# Reading a Binder Against a PTS EIIB Type-3 Domain

The target is the PTS EIIB type-3 domain-containing protein from *Weissella kandleri*.

Target sequence: MADQRVMLVGVPGLSTTLFMEDLKSTAKQQGHFYEISIVSTDQLADALSDVQPEVVLALPMVAYQWDTINQVLDQHDLPGALLDMHEFGNIQQEKLVNLIENLTA

Starting binder, the first incumbent: DYYYYILISTLLIYIKKYKPTPKQLRFLIFFVEDQYKEIIKIVEEDGDEEAAEELVEITIDLLYEYFEKYIKNQ

Here is the predicted structure of the unmutated complex.
């Protein structure tokens, strides 16, 4: 029933769980049903062999690895974006849902 | 331990200076805890204290970004 599969690249934990739940909730309010997963940078290439996301979002704690992440995404023809701390720590995610929908359109 | 003290002390200094909202504070506490768990994993599993120290510095830079660029101007 998900209409988008979103893959995050970052460090799993409580802050990323909060982010994922808020993003799912915000998307649902706009009529979108996201399935969200998270992997580390090292896991990304293997995860893309198993899971076929529509979009990949790098979280700010892996910003220093963005060139590597983006190169993997280009190799898989996947859209992606690097998020900053405001996007990651902001509870109201309407702009982020718009970004995701634009990237996957 | 030493890495936790550095991160918590940094967070406390910024909390006193910028006074985040309760929701922002919850995010910041969770974020620091998550980063600390990863730092300790790098030390304990990989034995790579240089990489752990780099992640501490990255975490401090991200706290600076959140407080100085976003909370300061709210």
């Amino acid at each position: 029933m998900a209409d988008q599969r979103v893959m995050l690249v970052g460090v799993p934990g409580l802050s990323t769980t909060l982010f994922m739940e808020d993003l799912k909730s915000t998307a649902k309010q706009q009529g979108h049903f996201y399935e969200i997963s998270i992997v580390s940078t090292d896991q990304l290439a293997d995860a893309l062999s198993d899971v076929q996301p529509e979009v990949v979002l790098a979280l700010p704690m892996v910003a220093y690895q963005w060139d590597t992440i983006n190169q993997v995404l280009d190799q898989h023809d996947l859209p992606g974006a690097l998020l900053d701390m405001h996007e990651f720590g902001n509870i109201q995610q309407e702009k982020l849902v718009n970004l995701i929908e634009n990237l996957t359109a | 331990d030493y890495y936790y003290y550095i991160l918590i002390s940094t967070l406390l200094i910024y909390i006193k200076k910028y006074k985040p909202t309760p929701k922002q504070l919850r995010f910041l506490i969770f974020f620091v805890e998550d980063q600390y768990k990863e730092i300790i994993k790098i030390v304990e599993e990989d034995g790579d204290e240089e990489a752990a120290e780099e992640l501490v510095e990255i975490t401090i830079d991200l706290l600076y970004e959140y407080f100085e660029k976003y909370i300061k101007n709210q």

Everything here, structures and effects alike, is computed: a model's judgement of the interface, not a laboratory assay, settles each outcome.

## 1. Phe31Met/Leu62Val

What happens if two greasy side chains, Phe31 on the binder's helix 2 and Leu62 on its helix 3, are exchanged for other greasy ones? The pair is predicted to be strongly deleterious, so the incumbent stays. Phe31 had packed against the target's Met85 and Phe88, but Met31 makes only marginal contact with Ser15. Val62 keeps Met85 and loses Pro60 and Met61. The smaller valine probably reaches less of the surface, though the two losses cannot be separated.

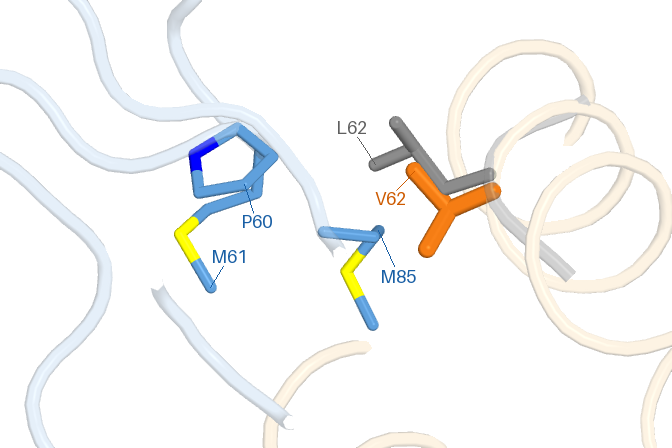
Leu62Val beside the target's Pro60, Met61 and Met85, with the old side chain gray, the new one orange and the target's residues blue. These views use one predicted model apiece and draw its polar contacts as dashes; a bond that most other predictions lack is treated as absent in the text.

## 2. Phe31Met/Tyr66Gly

Suppose Phe31Met returns, now with Tyr66 on helix 3 cut back to glycine. Does the interface cope? This design is predicted to be strongly deleterious, and the incumbent is kept. Met31 holds on to the target's Met85 and Phe88 this time. Tyr66 had packed on Met85 and Gly89 and hydrogen-bonded to the backbone of Gly89; Gly66 scarcely meets Met85. Glycine has no side chain to fill that space, which may account for much of the damage.

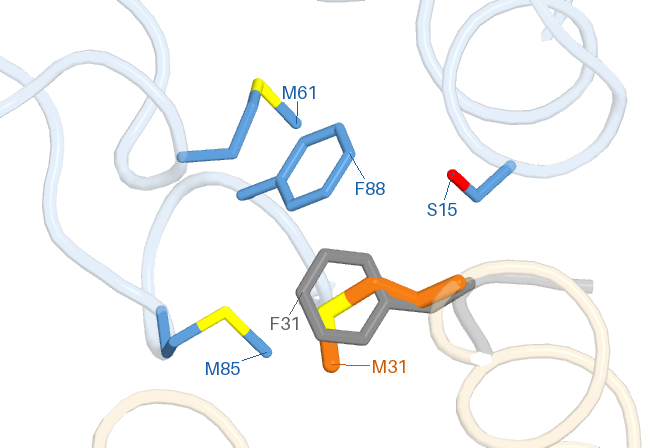
Phe31Met beside the target's Ser15, Met61, Met85 and Phe88.

## 3. Leu55Arg/Tyr64Arg

Can two arginines on helix 3 help, at positions where Leu55 and Tyr64 have no steady contact with the target? Together they are predicted to be beneficial, and this design becomes the incumbent. Arg55 now hydrogen-bonds to the backbone of the target's Met61 and to Tyr64, while Arg64 still touches nothing steadily. The likely reason is that a long, polar side chain finds partners leucine could not, but Tyr64Arg was never tested apart.

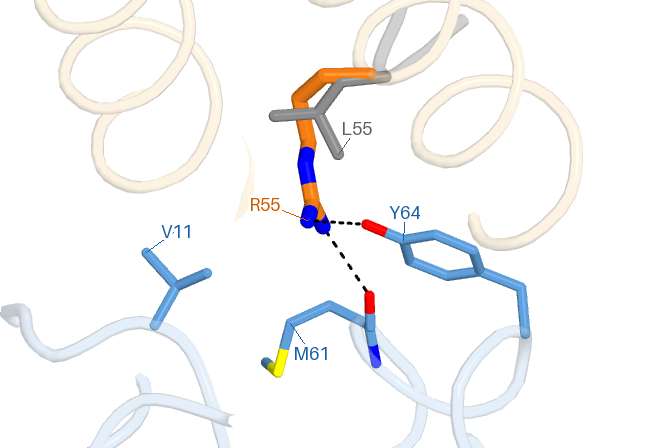
Leu55Arg beside the target's Val11, Met61 and Tyr64.

## 4. Glu54Tyr/Arg55Phe/Tyr70Ser

Would the new Arg55 be better as an aromatic, with Glu54Tyr next to it and Tyr70Ser further along helix 3? The model sees no real change: the trio is predicted to be neutral, and the incumbent stands. Phe55 gives up both hydrogen bonds but packs on the target's Met61 and Tyr64, and Tyr54 packs on Tyr64 too. Ser70 loses its contacts with Asp84 and Met85, keeping a hydrogen bond to His86. Perhaps aromatic packing makes up for the lost polar contacts.

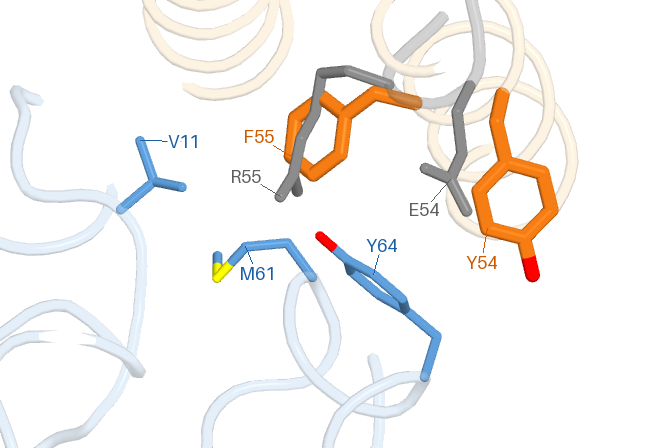
Arg55Phe and Glu54Tyr beside the target's Val11, Met61 and Tyr64.

## 5. Phe30Asn/Lys41Arg/Ile58Val

Phe30 on helix 2 packs on the target's Leu14 and Ser15. Should it give way to a smaller, polar asparagine, with Lys41Arg on the same helix and Ile58Val on helix 3? The combination is predicted to be beneficial, and it takes over as the incumbent. Asn30 still packs on Leu14 and Ser15, Val58 still packs on Tyr64, and Arg41 has no steady contact, as before. Several neighbouring contacts even disappear, so the contacts do not explain the gain, and no single mutation can claim it.

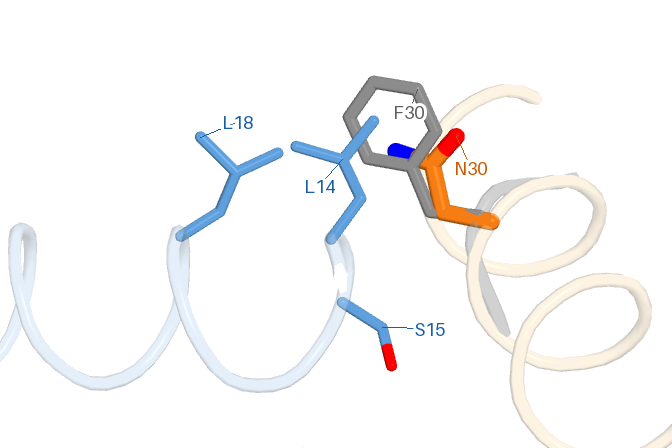
Phe30Asn beside the target's Leu14, Ser15 and Leu18.

## 6. Val43Lys/Tyr70Ile

How much does Tyr70 matter, now that it packs only on the target's His86? Here it becomes isoleucine, while Val43, a helix 2 residue without steady contact, becomes lysine. The result is predicted to be neutral, leaving the incumbent in place. Ile70 loses His86 and Lys43 gains nothing. The contact with His86 therefore seems to be worth little.

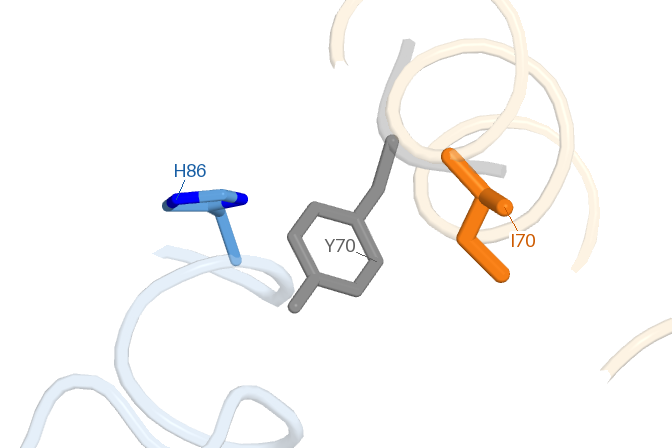
Tyr70Ile beside the target's His86.

## 7. Lys23Arg/Leu62Asn/Tyr70Phe

Can Leu62 turn polar if Lys23Arg, on helix 2, and Tyr70Phe come with it? Apparently it can, since this design is predicted to be neutral; the incumbent remains. Asn62 drops its packing on the target's Pro60 and Met61 but keeps Met85, and it hydrogen-bonds to the backbone of Pro60. Arg23 still packs on Ile91, and Phe70 on His86. The new polar contact may offset the lost packing.

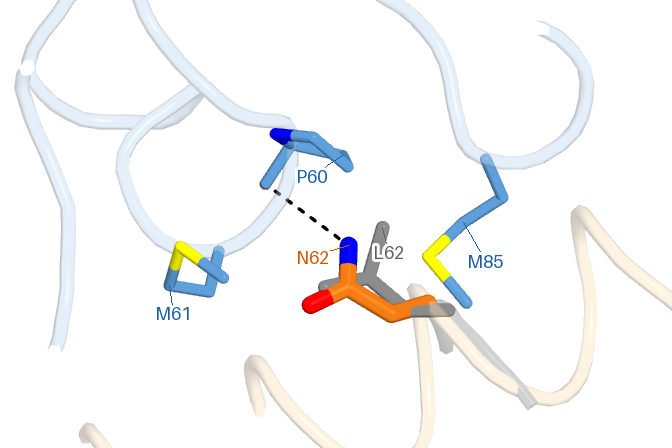
Leu62Asn beside the target's Pro60, Met61 and Met85.

## 8. Lys23Arg/Gln35Asp

What if Lys23Arg is paired instead with Gln35Asp, which puts a negative charge on helix 2? The pair is predicted to be deleterious, and the incumbent holds. Arg23 leaves the target's Ile91 for a salt bridge with Asp22, yet that does not rescue the design. Gln35 had packed on Met61, whereas Asp35 hardly meets it. A shorter, charged side chain is probably a poor partner for methionine, which makes Gln35Asp the likelier culprit.

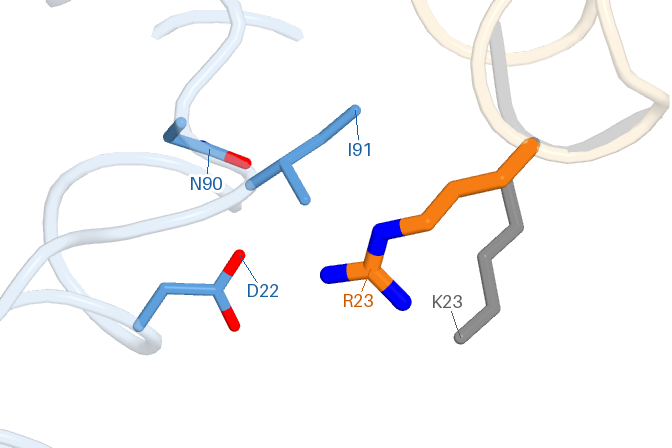
Lys23Arg beside the target's Asp22, Asn90 and Ile91.

## 9. Phe31Tyr/Arg55Val/Leu62Lys

Does Phe31 tolerate a hydroxyl, when Arg55Val and Leu62Lys change helix 3 as well? As a set, these mutations are predicted to be deleterious, so nothing is carried forward. Tyr31 keeps all of Phe31's packing, on the target's Met61, Met85 and Phe88. Val55 loses both hydrogen bonds and is left with slight contact to Tyr64, while Lys62 loses Met61. Valine offers neither arginine's polarity nor phenylalanine's bulk, which may be part of the trouble.

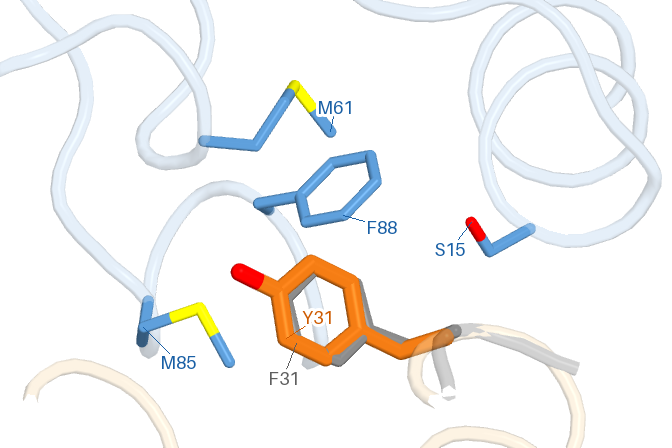
Phe31Tyr beside the target's Ser15, Met61, Met85 and Phe88.

## 10. Asn30Asp/Glu38Trp

Is more contact always better? Asn30 becomes aspartate, and Glu38, also on helix 2, becomes a large tryptophan. The design is predicted to be deleterious, and the incumbent survives. Yet Asp30 still packs on the target's Leu14 and Ser15, and Trp38 adds Pro12 and Ser40 to the existing contact with Val11. The contacts do not explain this result; they only warn that a longer list is no guarantee.

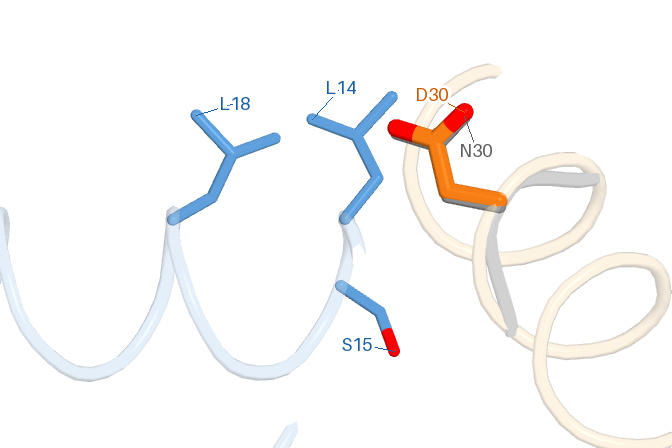
Asn30Asp beside the target's Leu14, Ser15 and Leu18.

## 11. Phe27Leu/Asn30Arg/Asp34Leu

What becomes of helix 2 when Phe27, Asn30 and Asp34 all change at once? The triple is predicted to be strongly deleterious, and the incumbent stays. In the incumbent, Phe27 packs on the target's Met85, Phe88 and Gly89, while Asp34 hydrogen-bonds to Ser15 and to the backbone of Leu14 and Ser15. The model no longer places the variant reliably, so its new contacts cannot be read. Leucine's inability to replace Asp34's hydrogen bonds is one plausible reason.

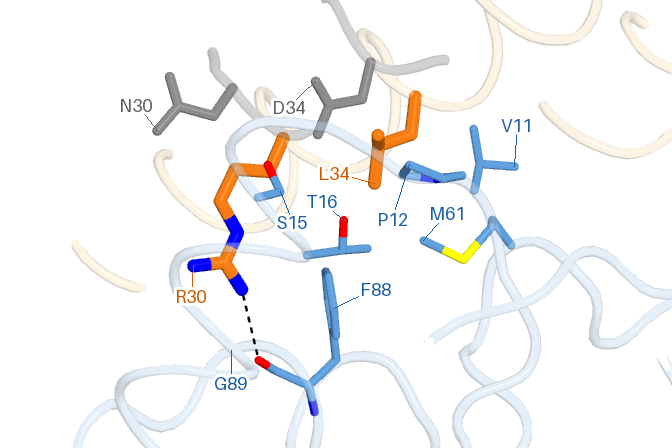
Asp34Leu and Asn30Arg beside the target's Val11, Pro12, Ser15, Thr16, Met61, Phe88 and Gly89.

## 12. Lys23Arg/Glu38Asp

And if helix 2 changes while every charge keeps its sign? Lys23Arg with Glu38Asp is predicted to be neutral, and the incumbent is retained. Arg23 packs on the target's Ile91 as lysine did, and Asp38 packs on Val11 as glutamate did. Arg55 trades its hydrogen bonds for packing on Tyr64, at no evident cost. Like for like seems to be acceptable at both mutated positions.

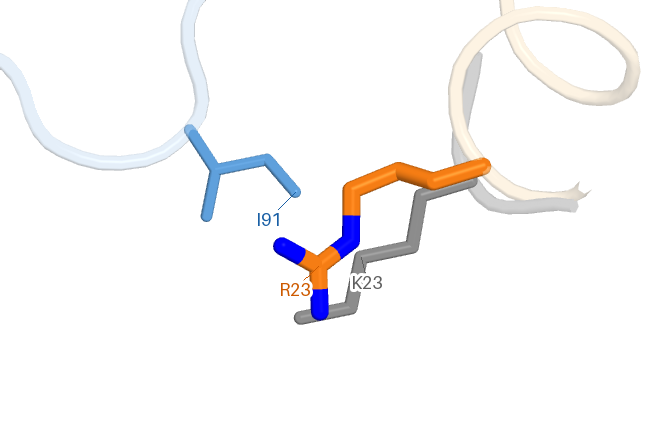
Lys23Arg beside the target's Ile91.

## 13. Phe27Met/Glu38Ser

Can a flexible methionine stand in for Phe27, with Glu38 trimmed to serine? This design is predicted to be deleterious, and the incumbent keeps its place. Met27 retains the target's Gly89 but loses Met85 and Phe88, while Ser38 still packs on Val11. The loss of an aromatic ring at position 27 is a reasonable suspect, though the removal of Glu38's charge cannot be excluded.

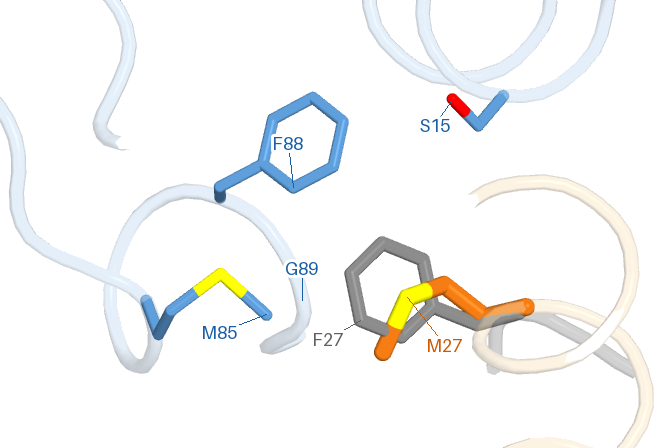
Phe27Met beside the target's Ser15, Met85, Phe88 and Gly89.

## 14. Asn30Gly/Tyr66Glu/Lys69Arg

What if Asn30 loses its side chain, while on helix 3 Tyr66 becomes acidic and Lys69 becomes arginine? The three are predicted to be strongly deleterious together, so the incumbent stands. Gly30 has only slight contact with the target's Leu14 and Ser15, and Glu66 only grazes Met85, where Tyr66 had packed. Arg69 does gain His86. A charged side chain probably suits Met85 less well than an aromatic one.

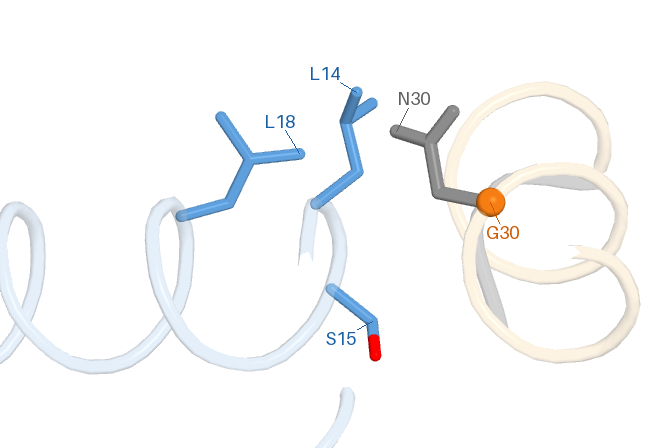
Asn30Gly beside the target's Leu14, Ser15 and Leu18.

## 15. Asn30Arg/Asp34Lys/Tyr70His

Could positive charge serve at positions 30 and 34, with Tyr70His on helix 3? The model's answer is a strongly deleterious prediction, and the incumbent is unchanged. Again the variant has no reliable placement, so only the old contacts can be discussed. Asp34's hydrogen bonds to the target's Leu14 and Ser15 are the most substantial at stake. Lysine reverses the charge there, a likely but unisolated cause.

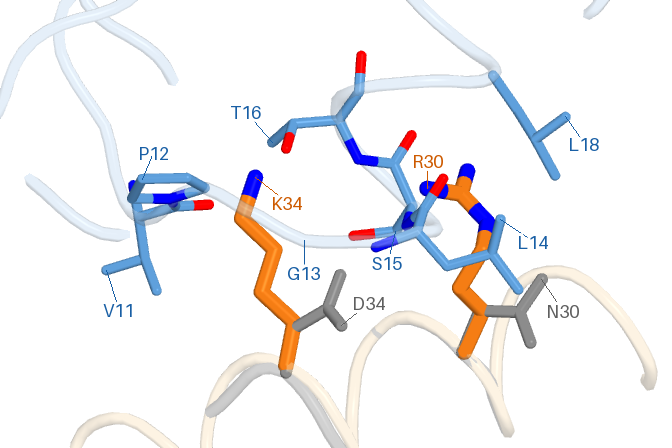
Asp34Lys and Asn30Arg, with the variant laid onto the earlier design's pose, beside the target's Val11, Pro12, Gly13, Leu14, Ser15, Thr16 and Leu18.

## 16. Phe27Gln/Phe31Leu

Can one of helix 2's two phenylalanines be polar and the other merely aliphatic? The pair is predicted to be strongly deleterious, and the incumbent remains. Gln27 hydrogen-bonds to the backbone of the target's Ser15 but gives up Met85, Phe88 and Gly89. Leu31 keeps Met85 and loses Met61 and Phe88. One new polar contact probably cannot repay so much lost aromatic packing.

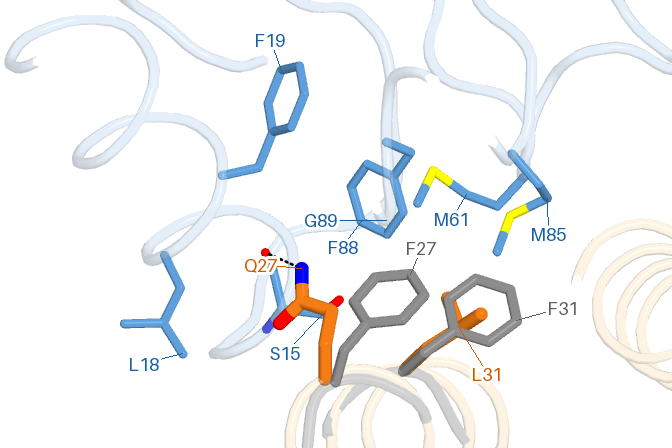
Phe27Gln and Phe31Leu beside the target's Ser15, Leu18, Phe19, Met61, Met85, Phe88 and Gly89.

## 17. Asp34Val/Glu54Phe

Finally, may Asp34 become valine if Glu54Phe adds an aromatic on helix 3? The design is predicted to be strongly deleterious, and the incumbent is not displaced. Val34 packs on the target's Val11 and Gly13 but has none of Asp34's hydrogen bonds; Phe54 still packs on Tyr64. Valine's side chain cannot form those bonds, which is the likeliest reason.

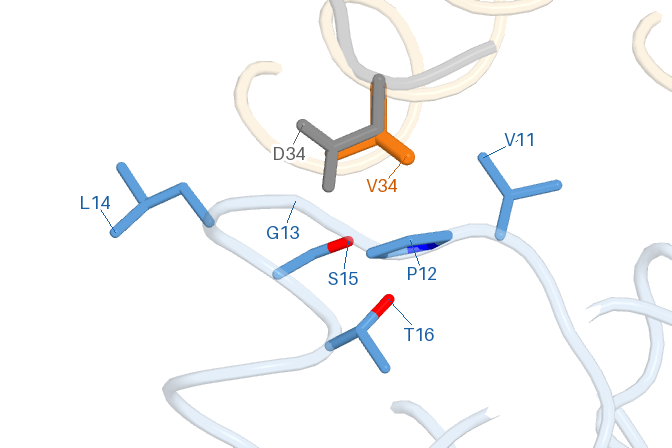
Asp34Val beside the target's Val11, Pro12, Gly13, Leu14, Ser15 and Thr16.

## The design left standing

The best design overall is the one from the fifth trial, predicted to be better than the start. It carries Phe30Asn, Lys41Arg, Leu55Arg, Ile58Val and Tyr64Arg.

Final binder sequence: DYYYYILISTLLIYIKKYKPTPKQLRFLINFVEDQYKEIIRIVEEDGDEEAAEERVEVTIDLLREYFEKYIKNQ

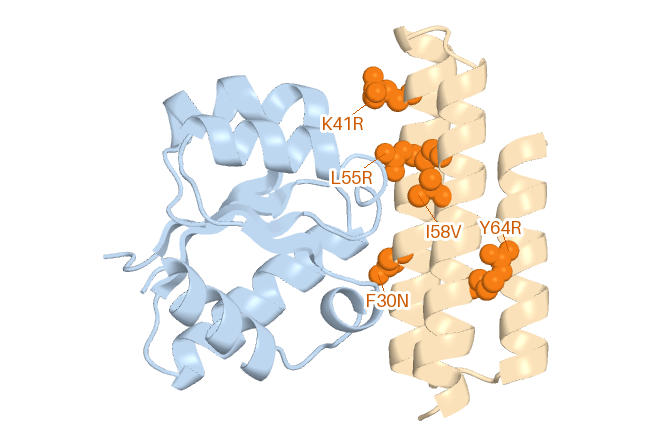
The whole final complex, target pale blue and binder pale orange, with the side chains that differ from the start as orange spheres.

## What this target wants from a binder

The predictions favor an acid at binder position 34, hydrogen-bonding to the target's Leu14 and Ser15. Leucine, lysine and valine there all appear in strongly deleterious designs. They also favor phenylalanine at 27 and 31, facing Met85 and Phe88: every replacement tried belongs to a losing combination, though Tyr31 kept its contacts. Tyr66 looks similar, since glycine and glutamate both coincide with large losses.

Near the target's Met61 and Tyr64, position 55 suits a long polar or a large aromatic side chain, and small valine is doubtful. Position 62 accepts leucine or asparagine; valine and lysine appear only in losing sets. At 30, asparagine is the safest choice, though its benefit was never isolated. Keep Gln35, and keep an acid at 38.

Positions 23 and 70 are more forgiving: arginine is tolerated at 23, and isoleucine or phenylalanine at 70. Above all, avoid trading Asp34's hydrogen bonds or the aromatic packing of helix 2 for a new contact elsewhere.